Scientist: The target is a DUF86 domain-containing protein from Cyanophyceae: MAFLIENYDELMALHRVVMEAKFSVEPNDPVIQGSPFVSTIANQVVEALIEMEVEKEGETSRLKWQEWRKLSPERREYQIIQAKLKSNTSWKTWNFDQQVKYVKDLASPLQVADELISNFLN

The starting nanobody, numbered sequentially, is: EVQLVESGGGLVQPGGSLRLSCAASGGIFSGGVIGWFRQAPGKEREFVAAISVSDGNTAYADSVKGRFTISADNSKNTAYLQMNSLKPEDTAVYYCAKLGLFTKDDWGQGTLVTVSS

Folding the sequences together gives this model.
């Protein structure tokens, strides 16, 4: 049985919980950040928030969220992802597509440009 | 925190053109959305145009589509609003803003545009 969240404040709360759990410096459960299931949740929650805000406030909300979602080297999350990749190197034996997906899952709901993916994998 | 200064406002005849500038100091545009808004006397402030500085995606109000063009020059920390085919109803104080998602918006002081014969 599925459950549904349609309340904006509850979706925002879930977004904050996901961000805190994924991008903690010393997580109690280190599996969370790289989980593809958490990645799916993280992305879906942001996409739902965007749709609701655009409906109410227009396309500037979409631009603000899209800009916020872009991972860049100046962001705190970038350092956390980098530290994760350095501390657990099992991914280095995976094929390229798996490595790319792992980086994207670590970063979700943030989006990683190809250039940054190359930086992480090198 | 970014300080924004608008310039380029003035008096222009209907059908004329103006280019507004929004220069940032104390910070840079990087990673932001820059918007132009306007407020006519007795009216609420309304959205005009916005640009995502990192990838150039834009949004426009229906009332200005095809007439106004927003752009940004990251090397100069400046956004521009090119206003063509101006109409008397475009008369307003134009404000530049850096729009925040989880942070407070930063607003400029405004520049007056008057379109009149």
């Amino acid at each position: 049985m599925a459950f549904l969240i349609e309340n904006y404040d509850e979706l925002m709360a879930l977004h904050r919980v996901v961000m805190e759990a994924k991008f903690s410096v010393e997580p109690n459960d280190p599996v969370i950040q790289g989980s593809p299931f958490v990645s799916t949740i993280a992305n879906q929650v942001v996409e739902a928030l965007i749709e609701m805000e655009v409906e109410k406030e227009g396309e500037t909300s979409r631009l603000k969220w899209q800009e916020w979602r872009k991972l860049s080297p100046e962001r705190r999350e970038y350092q956390i992802i980098q530290a994760k990749l350095k501390s657990n190197t099992s991914w280095k034996t995976w094929n390229f597509d798996q490595q790319v997906k792992y980086v994207k899952d670590l970063a979700s709901p943030l989006q990683v440009a190809d250039e940054l993916i190359s930086n992480f994998l090198n | 925190e970014v300080q924004l200064v608008e310039s380029g406002g003035g008096l222009v005849q209907p059908g004329g053109s103006l280019r507004l500038s929004c220069a940032a100091s104390g910070g840079i545009f990087s990673g932001g959305v820059i918007g132009w808004f306007r407020q006519a006397p007795g009216k609420e402030r309304e959205f005009v145009a916005a640009i995502s500085v990192s990838d150039g995606n834009t949004a426009y109000a229906d009332s200005v589509k095809g007439r106004f063009t927003i752009s940004a020059d990251n090397s100069k920390n400046t956004a521009y609003l090119q206003m063509n085919s101006l109409k008397p109803e475009d008369t307003a104080v134009y404000y530049c803003a850096k729009l925040g998602l989880f942070t407070k918006d930063d607003w400029g002081q405004g520049t007056l545009v008057t379109v009149s014969s």

Where do they meet?

Colleague: On a largely helical patch. The binder's CDR1 and CDR2 hydrogen-bond to target Glu67, with CDR2 also reaching Lys70. CDR3 rests against target Met12, Lys64, Trp65 and Trp68. All structures and binding outcomes here are predictions, with no measurements behind them. Each round alters the template, meaning the best design so far.

Scientist: With Gly32Pro, Val53Tyr and Leu99Met, does the binder hold on as well as before?

Colleague: No, it is predicted to hold less well. Met99 keeps leucine's contact with target Lys64, and position 53 still only grazes target Glu67. Pro32 loses glycine's backbone hydrogen bond to Glu67, possibly because proline has no amide hydrogen, though no substitution is isolated.

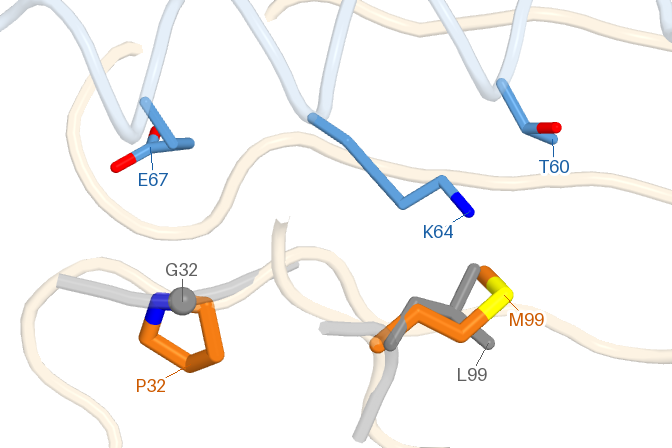
Leu99Met and Gly32Pro near target Lys64 and Glu67, with old side chains gray, new ones orange and target residues blue. These views use one predicted model apiece and draw its polar contacts as dashes; the text follows the consensus of the predictions, so the two can differ.

Scientist: Do Gly31Thr, Gly100Tyr and Leu101Thr improve binding?

Colleague: No, they are predicted to be roughly neutral. The shorter Thr101 gives up leucine's contacts with target Trp68 and Lys64, but keeps Trp65 and hydrogen-bonds to the Lys64 backbone, perhaps an even trade. Binder positions 31 and 100 remain peripheral.

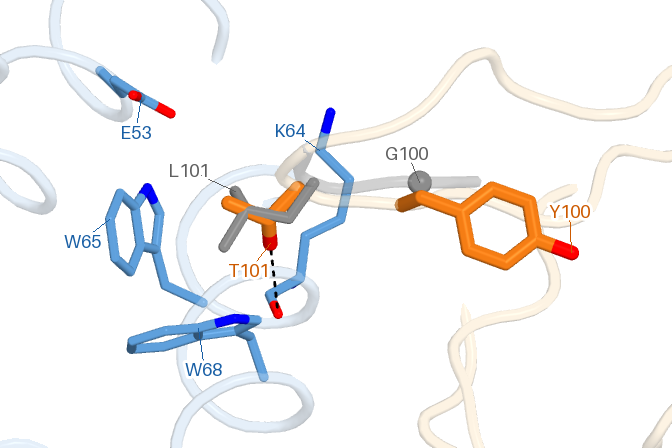
Leu101Thr and Gly100Tyr with target Lys64, Trp65 and Trp68.

Scientist: How do Ile28Thr, Asp55Leu and Leu101Gln compare with the template?

Colleague: They probably outperform it, and this design becomes the template. Leu55 trades a salt bridge with target Lys70 for packing against Gln66. Binder Ser54 loses its Lys70 hydrogen bond but gains a backbone one to target Glu67, and binder Asn57 now bonds to Gln66. Gln101 retains leucine's contacts, while position 28 stays off the target. CDR2's rearrangement may explain the gain.

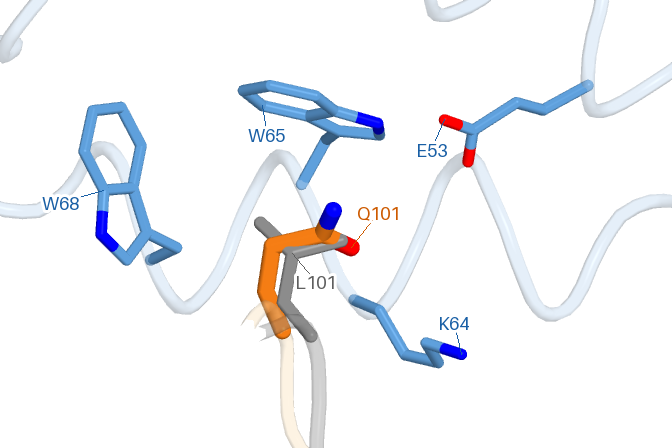
Leu101Gln with target Lys64, Trp65 and Trp68.

Scientist: Does Ser52Gly cost us anything?

Colleague: No, it gains predicted binding and is carried forward. Serine's hydrogen bond to target Glu67 disappears, and glycine merely brushes Glu67 and Leu63, so those contacts don't explain it. Removing the side chain may let the neighbouring backbone settle around Glu67.

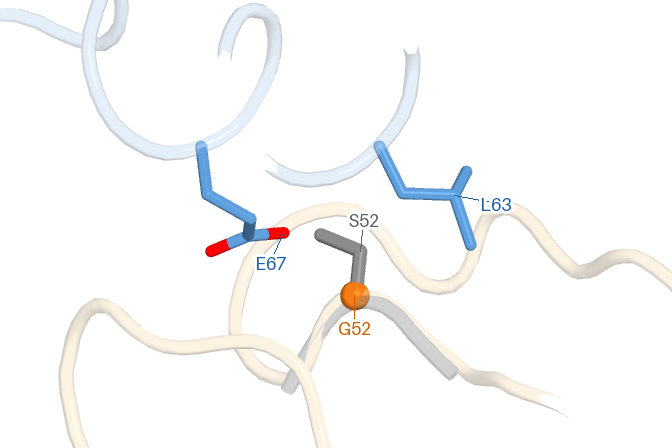
Ser52Gly with target Leu63 and Glu67.

Scientist: Do Gly31Leu, Ala50Pro and Ser54Gly undermine what the template does well?

Colleague: Yes, severely in the prediction, which finds no reliable binding arrangement. In the template, Ser54 bonds to target Glu67, while Gly31 and Ala50 have only glancing contacts. Proline might distort the strand leading into CDR2, but the cause is unresolved.

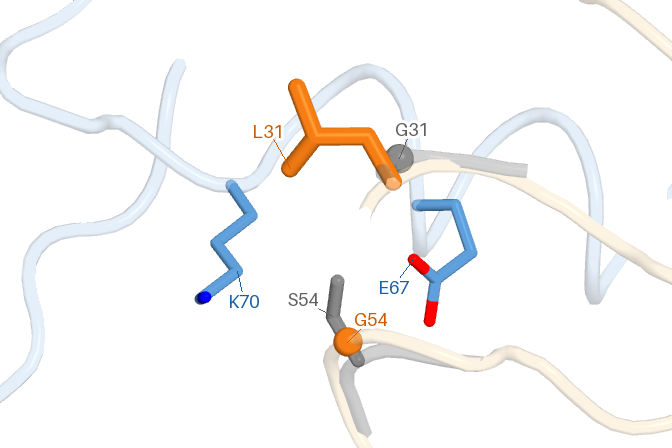
Ser54Gly and Gly31Leu with target Glu67 and Lys70.

Scientist: Does Val53Leu make the binder stickier?

Colleague: No, it is modelled as about equally sticky, so the template stays. Both residues bond to target Glu67 through the backbone, which needs no particular side chain. Binder Gly32 regains a backbone bond to Glu67, without evident benefit.

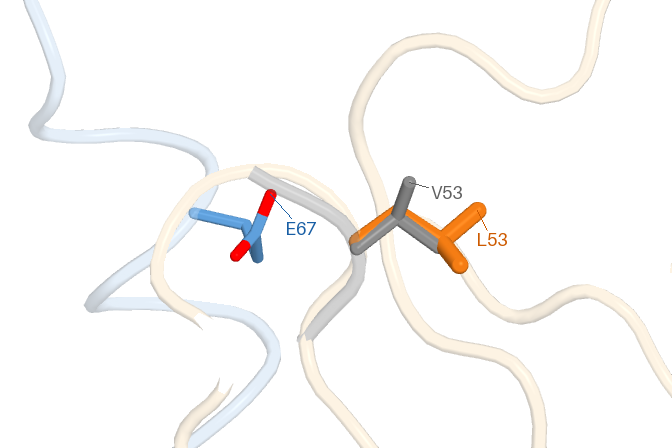
Val53Leu beside target Glu67.

Scientist: Does the Phe102Ile variant hold on as well?

Colleague: No, its predicted hold is far weaker. Phenylalanine nestles against target Met12, Trp65 and Trp68. Isoleucine makes no lasting contact, and binder Gln101 loses Trp68 too. Hydrophobicity alone seems insufficient here: the patch apparently suits a flat, nonpolar ring.

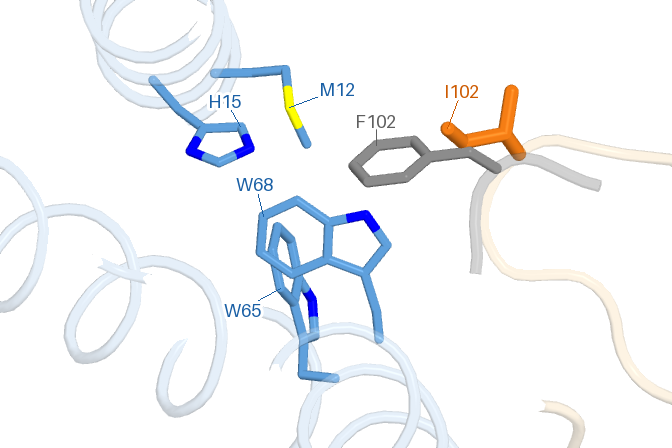
Phe102Ile with target Met12, His15, Trp65 and Trp68.

Scientist: Do Val53Ile, Ser54Gly and Gly100Ala improve binding?

Colleague: No, the computed effect is roughly neutral. Ile53 loses the backbone bond to target Glu67. Gly54 keeps its own, but sheds serine's side-chain bond and its contact with target Lys70. Ala100 stays marginal. Possibly in compensation, binder Leu55 leans on Glu67 and Gln101 bonds to target Trp65. So Ser54Gly can be tolerated.

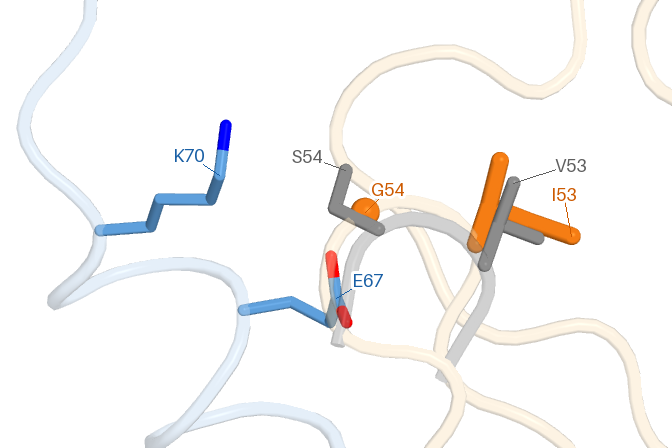
Ser54Gly and Val53Ile with target Glu67 and Lys70.

Scientist: How do Gly52Arg, Leu99Asn and Gly100Tyr compare with the template?

Colleague: They probably underperform it badly, and the complex cannot be placed with confidence. Arginine may crowd the spot where Gly52 skims target Leu63 and Glu67. Asparagine may replace Leu99's nonpolar contact with target Thr60 and Lys64 poorly. Tyr100 is less suspect, having appeared in a neutral round.

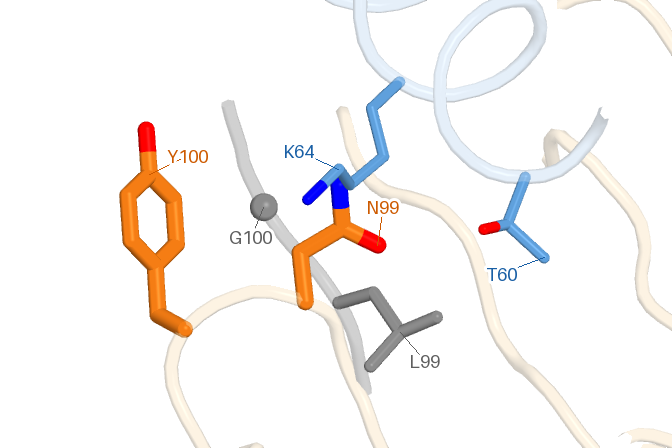
Leu99Asn and Gly100Tyr, laid onto the template's pose, with target Thr60 and Lys64.

Scientist: Do Gly31Leu, Gly52Ile and Leu55Tyr cost us anything?

Colleague: Yes, much predicted binding is lost. Unlike glycine, Ile52 presses against target Leu63, Gln66 and Glu67, but binder residues 53, 54 and 55 all lose their backbone bonds to Glu67. Tyr55 shifts from target Gln66 to Lys70, and Leu31 sits clear. The added bulk may pry CDR2 out of place.

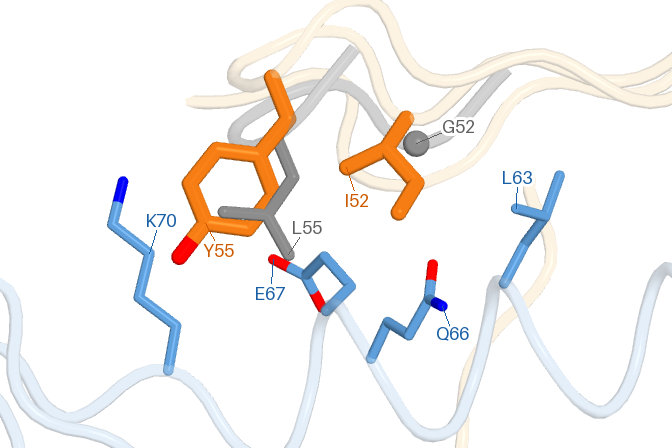
Leu55Tyr and Gly52Ile with target Leu63, Gln66, Glu67 and Lys70.

Scientist: Do Ile34Met, Val53Leu and Gly100Glu undermine the template?

Colleague: No, they are predicted to build on it, giving a new template. As with Val53Leu alone, which was neutral, Leu53 keeps its backbone bond to target Glu67 and Gly32 gains one. Position 34 stays off the target, and Glu100, like glycine, only skims target Lys64. Charge attraction there, or internal packing by Met34, could help, but the contacts don't settle it.

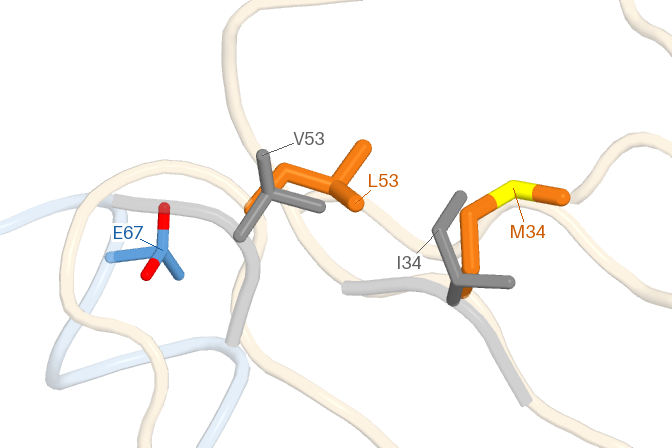
Val53Leu and Ile34Met with target Glu67.

Scientist: Do Val33Leu, Ser54Arg and Phe102Leu make it stickier?

Colleague: No, it is expected to be far less sticky, with no dependable model of the complex. The round alters Val33's seat on target Leu63 and Lys64, Ser54's bonding to target Glu67, and Phe102's ring. Losing the ring might suffice, given the isoleucine result.

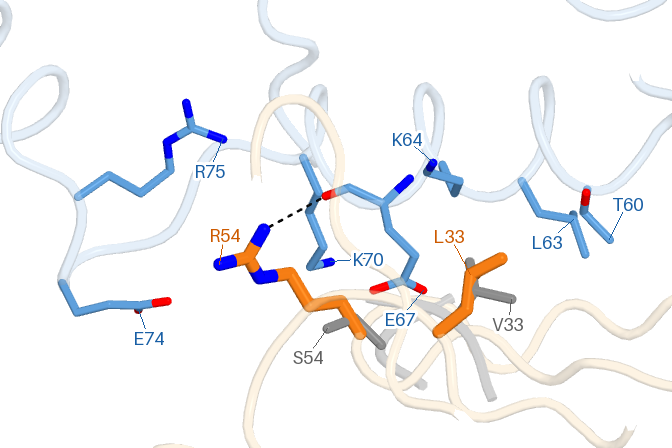
Ser54Arg and Val33Leu with target Leu63, Lys64, Glu67 and Lys70.

Scientist: Does it hold on as well with Asn57Tyr, Thr58Pro and Ala59Ile?

Colleague: No, its computed hold is weaker. Tyr57 exchanges a hydrogen bond to target Gln66 for packing against Leu63, and Pro58 loses a faint Leu63 contact. Binder Ile59 lies against target Glu59, Thr60 and Leu63, beyond alanine's light touch. That packing may not repay the lost bond or proline's backbone constraint.

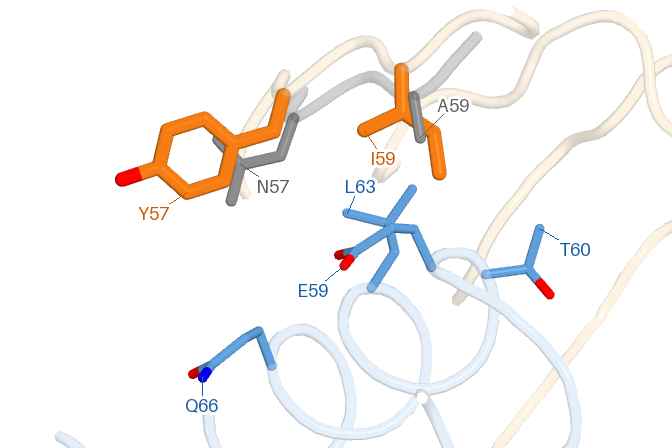
Ala59Ile and Asn57Tyr with target Glu59, Thr60, Leu63 and Gln66.

Scientist: Do Ile51Glu, Ser54His and Phe102Ser improve binding?

Colleague: No, they make predicted binding much worse. His54 preserves serine's bonds to target Glu67, and position 51 still just brushes target Leu63. Ser102 abandons target Met12, Trp65 and Trp68, the likeliest cause, although a charge at the usually inward-facing position 51 could also hurt.

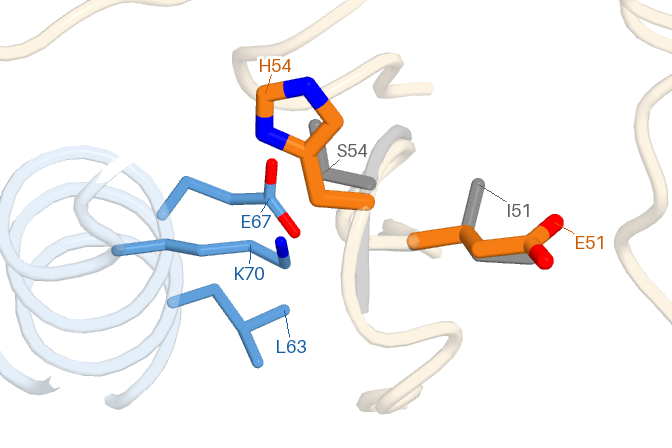
Ser54His and Ile51Glu with target Leu63, Glu67 and Lys70.

Scientist: How do Gly52Tyr, Ser54Glu and Asp105Ser compare with the template?

Colleague: They probably fall far below it, and no trustworthy pose emerges. Tyrosine may not fit in Gly52's space, and Glu54 could repel target Glu67, to which serine bonds. Ser105 also removes a negative charge near target Lys64.

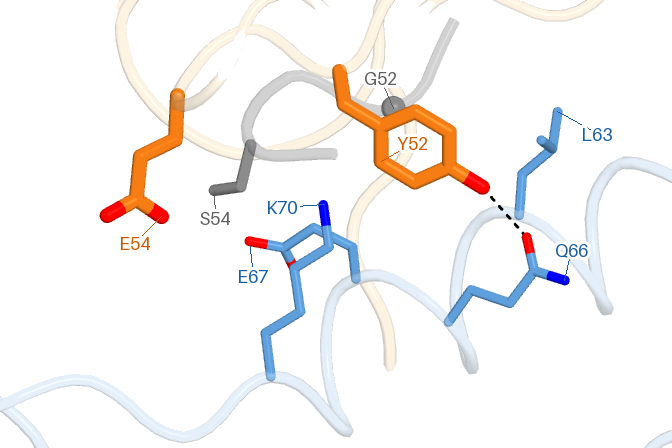
Gly52Tyr and Ser54Glu with target Leu63, Gln66, Glu67 and Lys70.

Scientist: Do Leu55Phe, Phe102Tyr and Asp105Ala cost us anything?

Colleague: Yes, a large amount of predicted binding. Tyr102 keeps target Trp68 and hydrogen-bonds to His15, but loses Met12 and Trp65, suggesting that its hydroxyl displaces the ring. Phe55 retains target Lys70 while losing Gln66 and the backbone bond to Glu67. Ala105 loses a slight contact with target Lys64. Any of these could contribute.

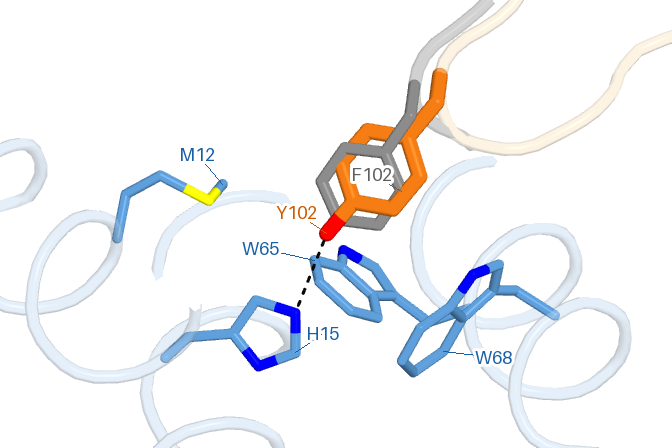
Phe102Tyr with target Met12, His15, Trp65 and Trp68.

Scientist: Which design comes out best overall?

Colleague: The one carrying Ile28Thr, Ile34Met, Ser52Gly, Val53Leu, Asp55Leu, Gly100Glu and Leu101Gln. It is predicted to bind far better than the start, with a confidently modelled interface.

Its sequence is: EVQLVESGGGLVQPGGSLRLSCAASGGTFSGGVMGWFRQAPGKEREFVAAIGLSLGNTAYADSVKGRFTISADNSKNTAYLQMNSLKPEDTAVYYCAKLEQFTKDDWGQGTLVTVSS

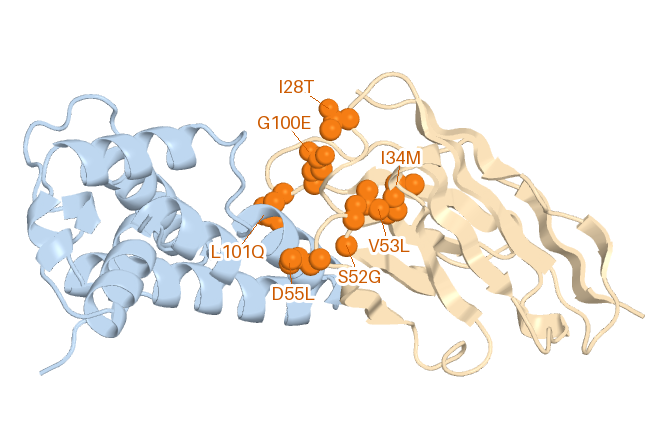
The final complex, with the target pale blue, the binder pale orange and side chains that differ from the start as orange spheres.

Scientist: So what does this target want from a binder?

Colleague: The predictions favor two anchors. One is binder Phe102 against target Met12, Trp65 and Trp68, with Gln101 alongside, though threonine or leucine also seems workable at 101. The other is a set of hydrogen bonds to target Glu67 from the backbones of binder residues 32, 53, 54 and 55 and the Ser54 side chain. Glycine at 52 appears to leave room for these, while Leu55 and Asn57 engage target Gln66. Nonpolar Val33, Phe47 and Leu99 cover target Thr60, Leu63 and Lys64.

The predictions argue against replacing Phe102 and, since these changes only appear in combinations, more tentatively against bulk at 52, aromatic rings at 55, charges at 54, and prolines at 32, 50 or 58.